# An antibody Fv at the surface of a Trm112p-like protein

The starting design was an antibody Fv of 238 residues, modelled with both chains resting against a Trm112p-like protein from Planctomycetota. Every structure and every effect on binding described here came from computation, not from experiment.

Target sequence: MIDPNLVSLLRCPLSGGTLQVAQASMVEKINAAISRGELRDRQDQRITEAIDLGLVTTTGDLIYPIRDGIVCMVVDEAIVLPAKMR

Starting design: VH: EVQLLESGGGLVQPGGSLRLSCAASGFTFNFIQESWVRQAPGKGLEWVSSIIELLGLTYYADSVKGRFTISRDNSKNTLYLQMNSLRAEDTAVYYCARVYRPTVNTPKITIVWGQGTTVTVSS VL: QAVLTQPASLSASPGASASLTCTLRSGINVGLYRIYWYQQKPGSPPQYLLRYLSNSNKQQGSGVPSRFSGSKDASANAGILLISGLQSEDEADYYCMIWHNGRLVFGGGTKLTVL

A model of the two together, with the target as the first chain:
């Protein structure tokens, strides 16, 4: 069971907006897109490693990757999601 | 040097309940990810449930979703698995596996496993 | 259709090398996934050996001998655990693991016999 109170306290360091845990189907789509070389971070660097989980903005434009239980909350390293994935 | 000790296993009838505990001893630190993994007699490892500590995020294998609940008591540095509606297929040794960072300023992790506690579900 | 496939058994001589494979399902590119390896001796819990994504992104577990190493074979879509200089105490079950679709998935395990 997910505890939404803890996640609901998190804020996007860029916009100040709330973050949501990406569902498994979204993680699967993201990792498929990474496999095809289609995703970049905010520094325009191609993403070359699958994510374990992620925290997505409510607008769906950015996802902060989680690997080994650690969330990367660095704005420049957030993964940019194209509109078709929102 | 962290040591983990599971407890709470035993013999239970189908439909019964058990609560497993995983206590940590030794140097006190924050675990970042904590899991239950089980192993049926003569079989391989099967992931059961995990919690990402700082997010409070819990997730479960499909085979146990709705029946098992993972939780943590930070004051006791103890991980729990509440198991309800037990079935014969849940018979296994249950291990806790807990992840921590042994040193600050590095991305390195350590994964520690307990000795296991045996759950037998039988009429 | 298993996400991870390992051969059930493997035998090798003392002093030789063993190469244990962990093959990912077609459609899951091994190059993108960090692969964790565990050793389990009879009657004992598993122990973390190492994890491997690439030569620049890998980590040996604490106290794990350097004769244990990870790699990948892209043409076989497989992670590899290499054990060189085999010793009798290396006889054990070996499991690979990855994160897949937000969940942890283990391979079926390989029993390594040292003869």
């Amino acid at each position: 069971m997910i505890d939404p109170n803890l996640v609901s306290l998190l804020r996007c360091p860029l916009s100040g907006g709330t973050l949501q845990v990406a569902q498994a189907s979204m993680v699967e789509k993201i990792n498929a897109a990474i496999s095809r070389g289609e995703l970049r971070d905010r520094q325009d660097q191609r993403i070359t490693e699958a994510i374990d989980l992620g925290l997505v903005t409510t607008t769906g434009d950015l996802i902060y990757p989680i690997r080994d239980g650690i969330v990367c909350m660095v704005v420049d390293e957030a993964i940019v999601l194209p509109a078709k994935m929102r | 040097e962290v040591q983990l000790l599971e407890s709470g296993g035993g013999l239970v009838q189908p439909g019964g309940s058990l609560r497993l505990s995983c206590a940590a001893s030794g140097f006190t630190f924050n675990f970042i990810q904590e899991s239950w993994v089980r192993q049926a007699p003569g079989k391989g490892l099967e992931w059961v449930s995990s919690i990402i500590e700082l997010l409070g995020l819990t997730y479960y294998a499909d085979s146990v979703k709705g029946r098992f609940t993972i939780s943590r008591d930070n004051s006791k540095n103890t991980l729990y698995l509440q198991m309800n509606s037990l079935r014969a297929e849940d018979t296994a040794v249950y291990y806790c596996a807990r992840v921590y960072r042994p040193t600050v300023n590095t991305p390195k992790i350590t994964i520690v496993w307990g000795q296991g506690t045996t759950v037998t579900v039988s009429s | 259709q298993a996400v991870l496939t390992q051969p059930a058994s493997l035998s090798a001589s003392p002093g030789a090398s063993a190469s244990l494979t962990c093959t990912l399902r077609s459609g899951i590119n091994v190059g993108l996934y960090r692969i964790y390896w565990y050793q389990q001796k009879p009657g004992s819990p598993p122990q973390y050996l190492l994890r491997y994504l690439s030569n620049s992104n890998k980590q040996q577990g604490s106290g794990v001998p350097s004769r244990f190493s990870g790699s990948k074979d892209a043409s076989a879509n497989a992670g590899i655990l290499l054990i060189s200089g085999l010793q009798s105490e290396d006889e054990a079950d070996y499991y690979c693991m990855i994160w897949h679709n937000g969940r942890l998935v283990f391979g079926g395990g390989t029993k390594l016999t040292v003869l």

Binder residues are marked HC (heavy chain) or LC (light chain), and unmarked residues belong to the target. Numbering runs sequentially along each chain and follows no antibody scheme.

The heavy chain met a mostly nonpolar surface, with HC I32 on I70, HC I52 on G69, HC L55 on I66, HC L57 on V21 and HC Y59 on L53. The light chain faced more acidic ground. LC R34 formed salt bridges with E49 and D68, while LC R51 also paired with D68 and LC Y36 hydrogen-bonded to it. Nearby, LC L32 made a backbone hydrogen bond with A50, and LC W99 lay against D52 and L53.

## CDR-L3 and CDR-H1

The first mutant carried LC G102Y, at a CDR-L3 glycine that only grazed V27, D52 and L53. Benchmarked against the starting design, it ranked lower for predicted binding and was dropped. The tyrosine did reach A24 and L53, so added contact was not enough. The ring may have crowded the site, or the loop may have needed the backbone freedom of glycine.

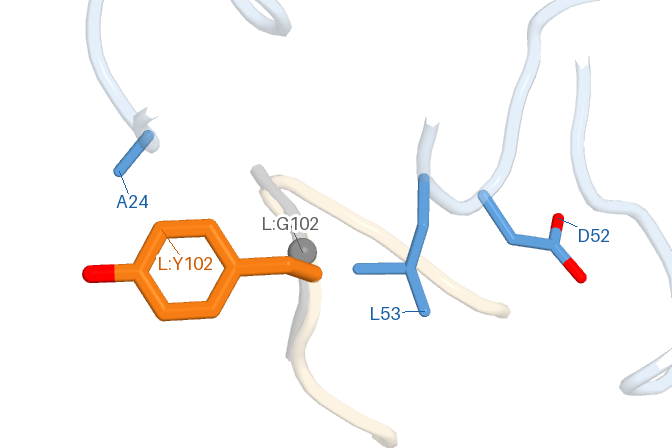
LC G102Y beside target A24, D52 and L53, with the old side chain in gray, the new one in orange and target residues in blue. In every panel, a dashed line is a polar contact in that particular model; the text goes by what most predictions agree on, which may be fewer bonds.

HC F31N replaced a CDR-H1 phenylalanine that had no lasting contact with the target. With this swap, predicted affinity rose, and the mutant became the current lead. The asparagine lay against V71 and hydrogen-bonded to its backbone, which a phenylalanine side chain cannot do. HC Q33 also gained contact with G69, HC L54 with V71 and HC L55 with V7, while HC I32 left I70 and LC L32 left I34. The new bond probably helped reseat the heavy chain.

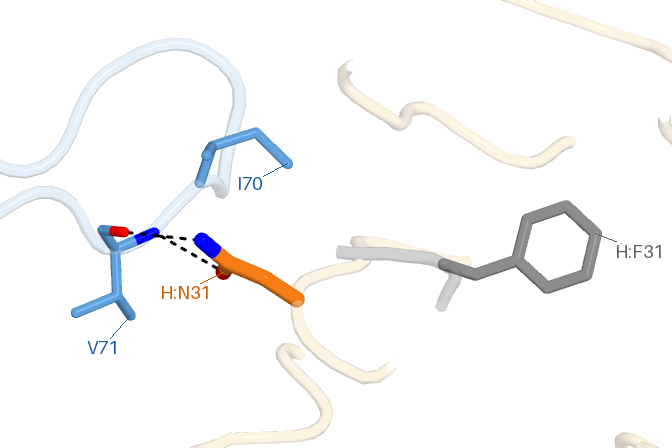
HC F31N near target I70 and V71, with the old binder laid onto the new pose.

## CDR-L1 and the flanking loops

LC Y33R changed a tyrosine that rested on A50. Where this swap was made, modelled affinity was roughly preserved, and the lead kept its tyrosine. Arginine rested on A50 as well, suggesting that this contact did not require an aromatic ring.

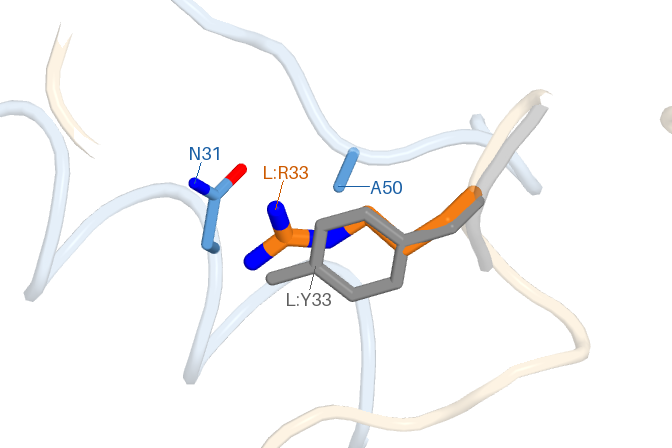
LC Y33R with target N31 and A50.

LC L32R altered the neighbouring leucine, which touched S35 and T48 and bonded backbone to backbone with A50. Its computed effect on binding was strongly unfavorable. The arginine merely brushed E28, A32 and A50, the backbone bond disappeared, and LC Y33 lost its hold on A50. A long, charged side chain apparently could not sit where leucine had, and loosened the loop around it.

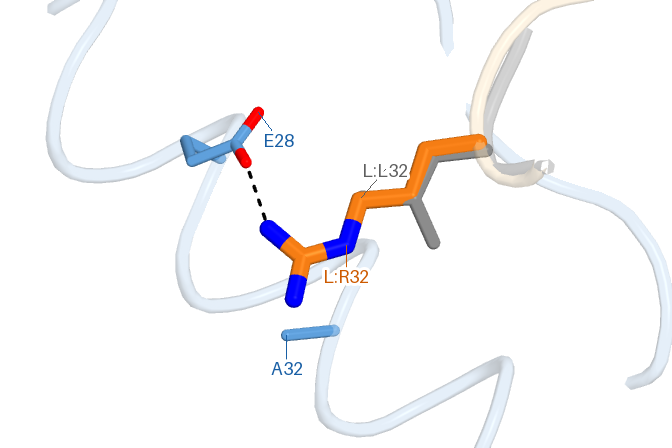
LC L32R near target E28 and A32, with the old binder superimposed on the new pose.

The next mutant combined HC N31L, HC Y100F, LC Y33M and LC R34F. In the lead, HC N31 bonded to V71, HC Y100 grazed I70, LC Y33 touched A50, and LC R34 paired with E49 and D68. Against the current lead, the mutant ranked far lower for predicted binding. It could not be placed reliably on the target, so its contacts were unknown. Removing polar partners for V71 and the acidic residues was a plausible cause, but no single swap could be blamed.

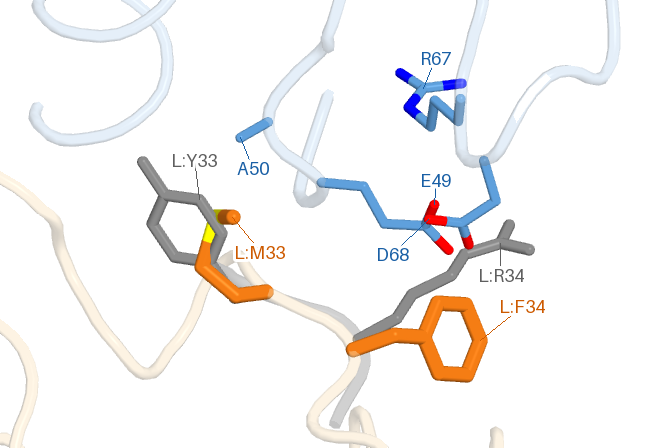
LC R34F and LC Y33M with target E49, A50, R67 and D68.

Another combination joined HC L55F, HC I109S, LC L32Y and LC G102K. HC L55 had touched target V7, L55 and V71, and HC I109 had touched D68. LC L32 had held S35, T48 and A50, while LC G102 had skimmed D52. With these swaps, predicted affinity fell sharply, and no dependable binding arrangement emerged. Most of the swaps added bulk, so crowding was possible, although their effects could not be separated.

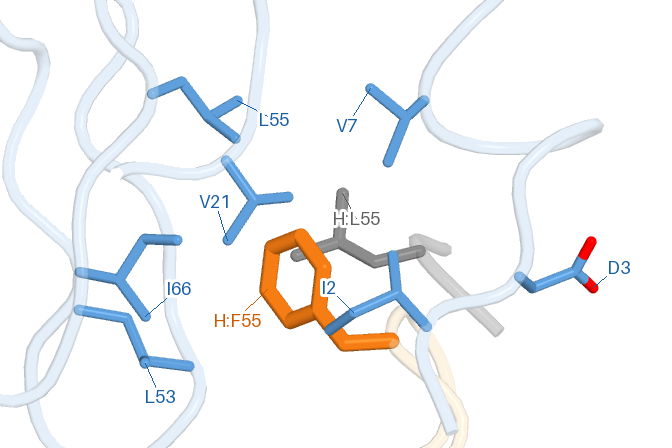
HC L55F among target I2, D3, V7, V21, L53, L55 and I66.

## The acidic pair E49 and D68

LC R34K exchanged the arginine that bridged E49 and D68 and also lay against the like-charged R67. With lysine in its place, computed affinity held about level, and the lead was unchanged. Lysine kept the salt bridges to both acids, which suggested that a positive charge on a long side chain mattered more than the particular shape of arginine.

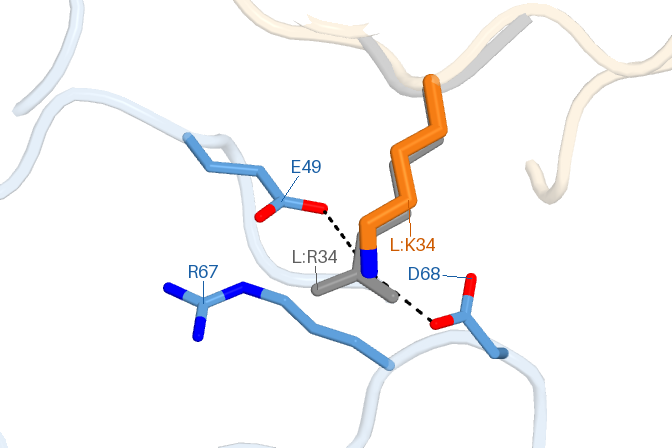
LC R34K with target E49, R67 and D68.

LC R34Y put an uncharged aromatic residue in place of the same bridging arginine. It was evaluated for binding, and the prediction was strongly unfavorable. Tyrosine touched E49 but formed no salt bridge, and heavy-chain packing on V71, V7 and L53 was also reduced. Set beside the lysine result, this pointed to the lost charge as the likely cause.

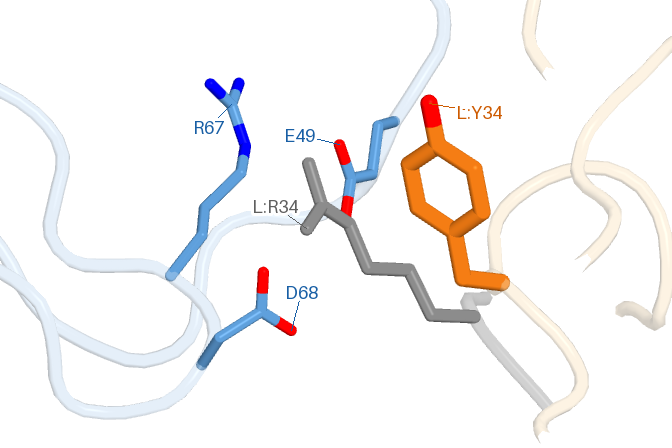
LC R34Y with target E49, R67 and D68.

## CDR-H2 and CDR-L3

HC L54Q replaced a CDR-H2 leucine that leaned on V71. Benchmarked against the current lead, the mutant ranked lower for predicted binding. Glutamine gave up V71 and made only glancing contact with L6. Its polar amide was probably a poor substitute for leucine beside a hydrophobic valine.

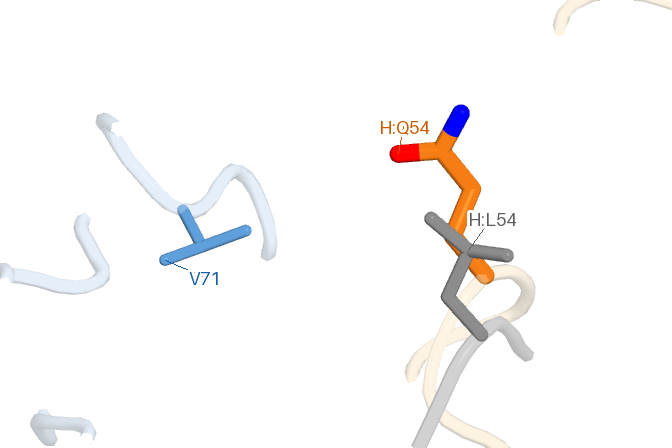
HC L54Q beside target V71.

LC H100R changed a CDR-L3 histidine with no consistent target contact. With this swap, modelled affinity rose, and it joined HC F31N in the current lead. The new residue hydrogen-bonded to D52 through its backbone. Elsewhere, HC L55 gained contact with L10, HC V99 with D68 and HC R101 with I70, while HC I52 eased off G69. A positive charge may have suited the acidic surroundings, though a backbone bond did not by itself explain a preference for arginine.

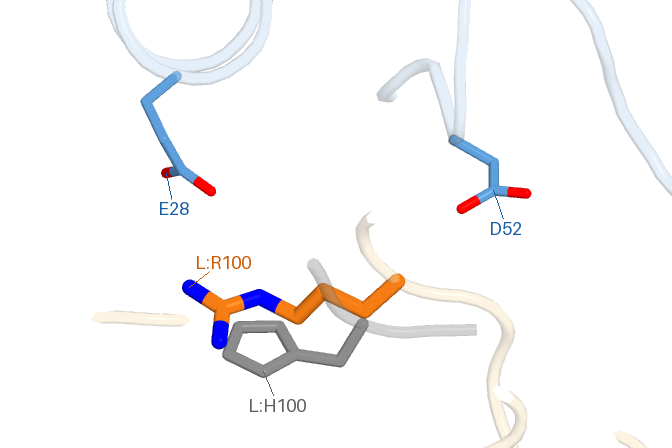
LC H100R with target E28 and D52.

HC T58M altered a threonine that scarcely reached M1. Where this swap was made, predicted affinity was essentially preserved, and it was not adopted. Methionine skimmed M1, I2 and D3 without settling on them, so its extra length apparently bought little at the target's N terminus.

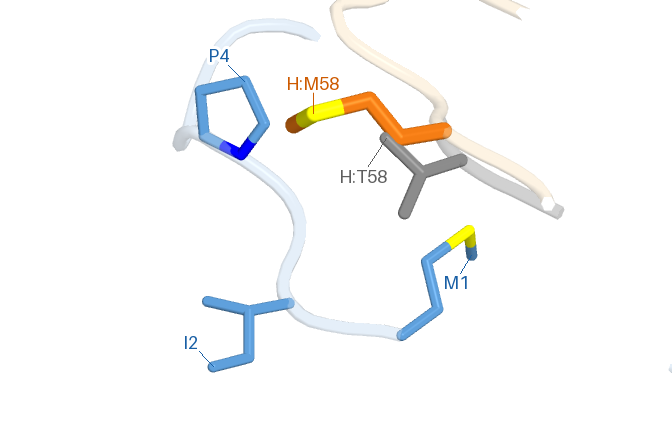
HC T58M near target M1, I2 and P4.

## Around D68 and its neighbours

HC I52L, LC R34N, LC Y36F and LC R51T were made together. HC I52 had sat loosely by L53, I66, G69 and V71. The light-chain residues had all bonded to D68, with LC R34 also bridging to E49. The computed effect on binding was strongly unfavorable. HC L52 reached I66, LC N34 hydrogen-bonded to D68 and LC F36 lay against it, but LC T51 made no stable contact. Loss of the salt bridges probably outweighed the new packing, although this mutant alone could not apportion the damage.

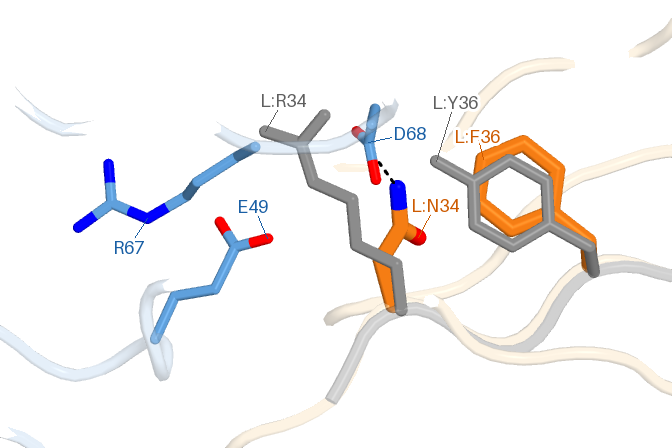
LC R34N and LC Y36F with target E49, R67 and D68.

LC L53F enlarged a CDR-L2 leucine that rested on E49. Compared with the current lead, the mutant ranked about equally for predicted binding and was set aside. The ring covered T48 as well as E49, while HC L57 lost contact with I2. The position seemed to tolerate bulk without profiting from it.

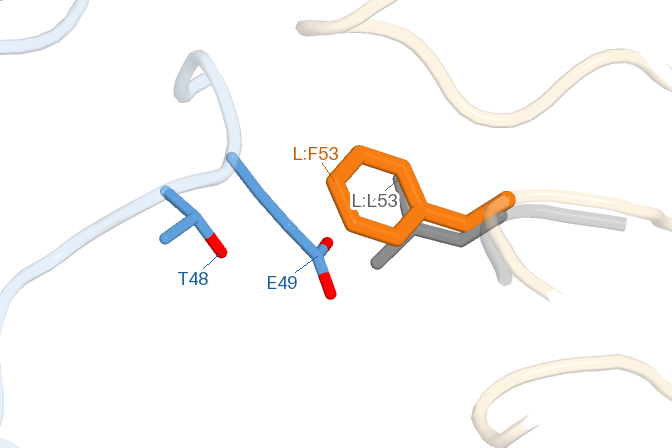
LC L53F beside target T48 and E49.

HC R101K shortened a CDR-H3 arginine that lay on I70. With this swap, modelled affinity stayed about where it was, and arginine was retained. Lysine only brushed I70, suggesting that close packing here contributed little.

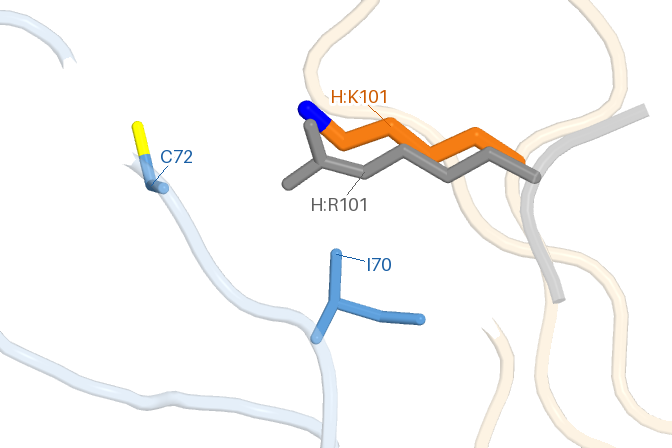
HC R101K near target I70 and C72.

HC I109V trimmed a CDR-H3 isoleucine that touched D68. Where valine stood in, expected affinity was about the same, and the lead did not change. Valine still touched D68, so the extra carbon of isoleucine appeared dispensable.

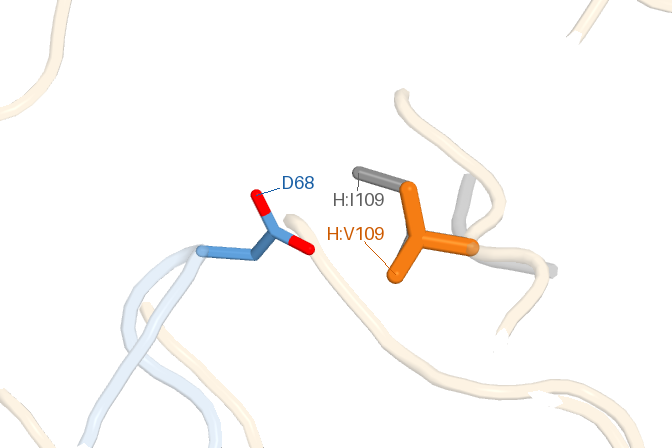
HC I109V beside target D68.

LC R51T, now made alone, replaced the framework arginine that formed a salt bridge with D68. The prediction for binding was strongly unfavorable. Threonine found no lasting partner, and contacts of HC L55 with L10 and LC R34 with R67 were lost. The salt bridge therefore seemed important despite coming from outside the CDRs, and its removal could have sufficed to sink the earlier combination containing this swap.

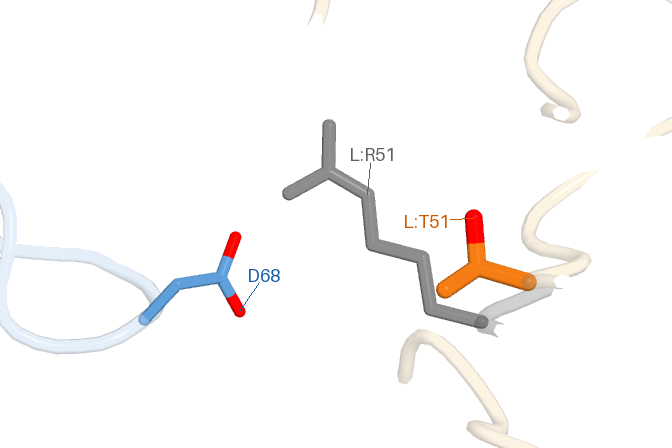
LC R51T beside target D68.

## The D52 strand and the adjacent helix

HC I52Y, HC L57A, LC L32I and LC N101L were combined in one mutant. HC I52 had only grazed L53, I66, G69 and V71, and HC L57 had touched I2 and V21. LC L32 had lain on S35 and E49 while bonding to A50, and the backbone of LC N101 had bonded to D52. Benchmarked against the current lead, the mutant ranked higher for predicted binding, and all its swaps were kept.

HC Y52 hydrogen-bonded to D52 and pressed against L53, I66 and G69, while HC A57 retained only I2. LC I32 kept the A50 backbone bond and spread across N31, I34, S35, T48, E49 and A50. LC L101 met the helix at A24, V27 and E28 and added a backbone-to-backbone bond with D52. Fuller packing probably outweighed the contacts lost by HC L55 and HC V99, but no individual swap could be credited.

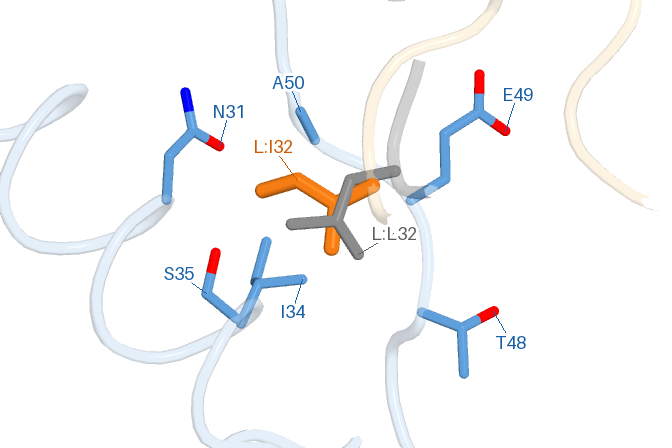
LC L32I among target N31, I34, S35, T48, E49 and A50.

## The interface as a whole

This last mutant was the best design overall, carrying HC F31N, HC I52Y, HC L57A, LC L32I, LC H100R and LC N101L. It ranked far above the start for predicted binding, and its interface was modelled with confidence. In that model, LC R100 also formed a salt bridge with E28.

Final design: VH: EVQLLESGGGLVQPGGSLRLSCAASGFTFNNIQESWVRQAPGKGLEWVSSIYELLGATYYADSVKGRFTISRDNSKNTLYLQMNSLRAEDTAVYYCARVYRPTVNTPKITIVWGQGTTVTVSS VL: QAVLTQPASLSASPGASASLTCTLRSGINVGIYRIYWYQQKPGSPPQYLLRYLSNSNKQQGSGVPSRFSGSKDASANAGILLISGLQSEDEADYYCMIWRLGRLVFGGGTKLTVL

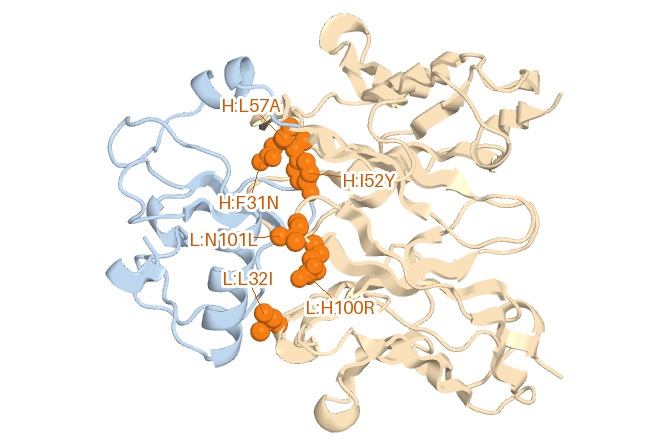
The whole final complex, with the target in pale blue, the binder in pale orange and side chains that differ from the start as orange spheres.

The predictions most clearly favored positive charge facing E49 and D68. Arginine or lysine served at LC 34, together with arginine at LC 51. They also favored a branched aliphatic residue at LC 32, with its backbone bonded to A50, and arginine at LC 100 near E28 and D52. Around V71, the preferred partners were asparagine at HC 31 for the target's backbone and leucine at HC 54 for nonpolar packing. Tyrosine at HC 52, alanine at HC 57, isoleucine at LC 32 and leucine at LC 101 were supported only as a set.

The single swaps tried at LC 33, LC 53, HC 58, HC 101 and HC 109 made little computed difference. On these predictions, the changes to avoid were removing the charge at LC 34 or LC 51, placing arginine at LC 32, putting a polar amide at HC 54, and replacing the glycine at LC 102 with a bulky side chain.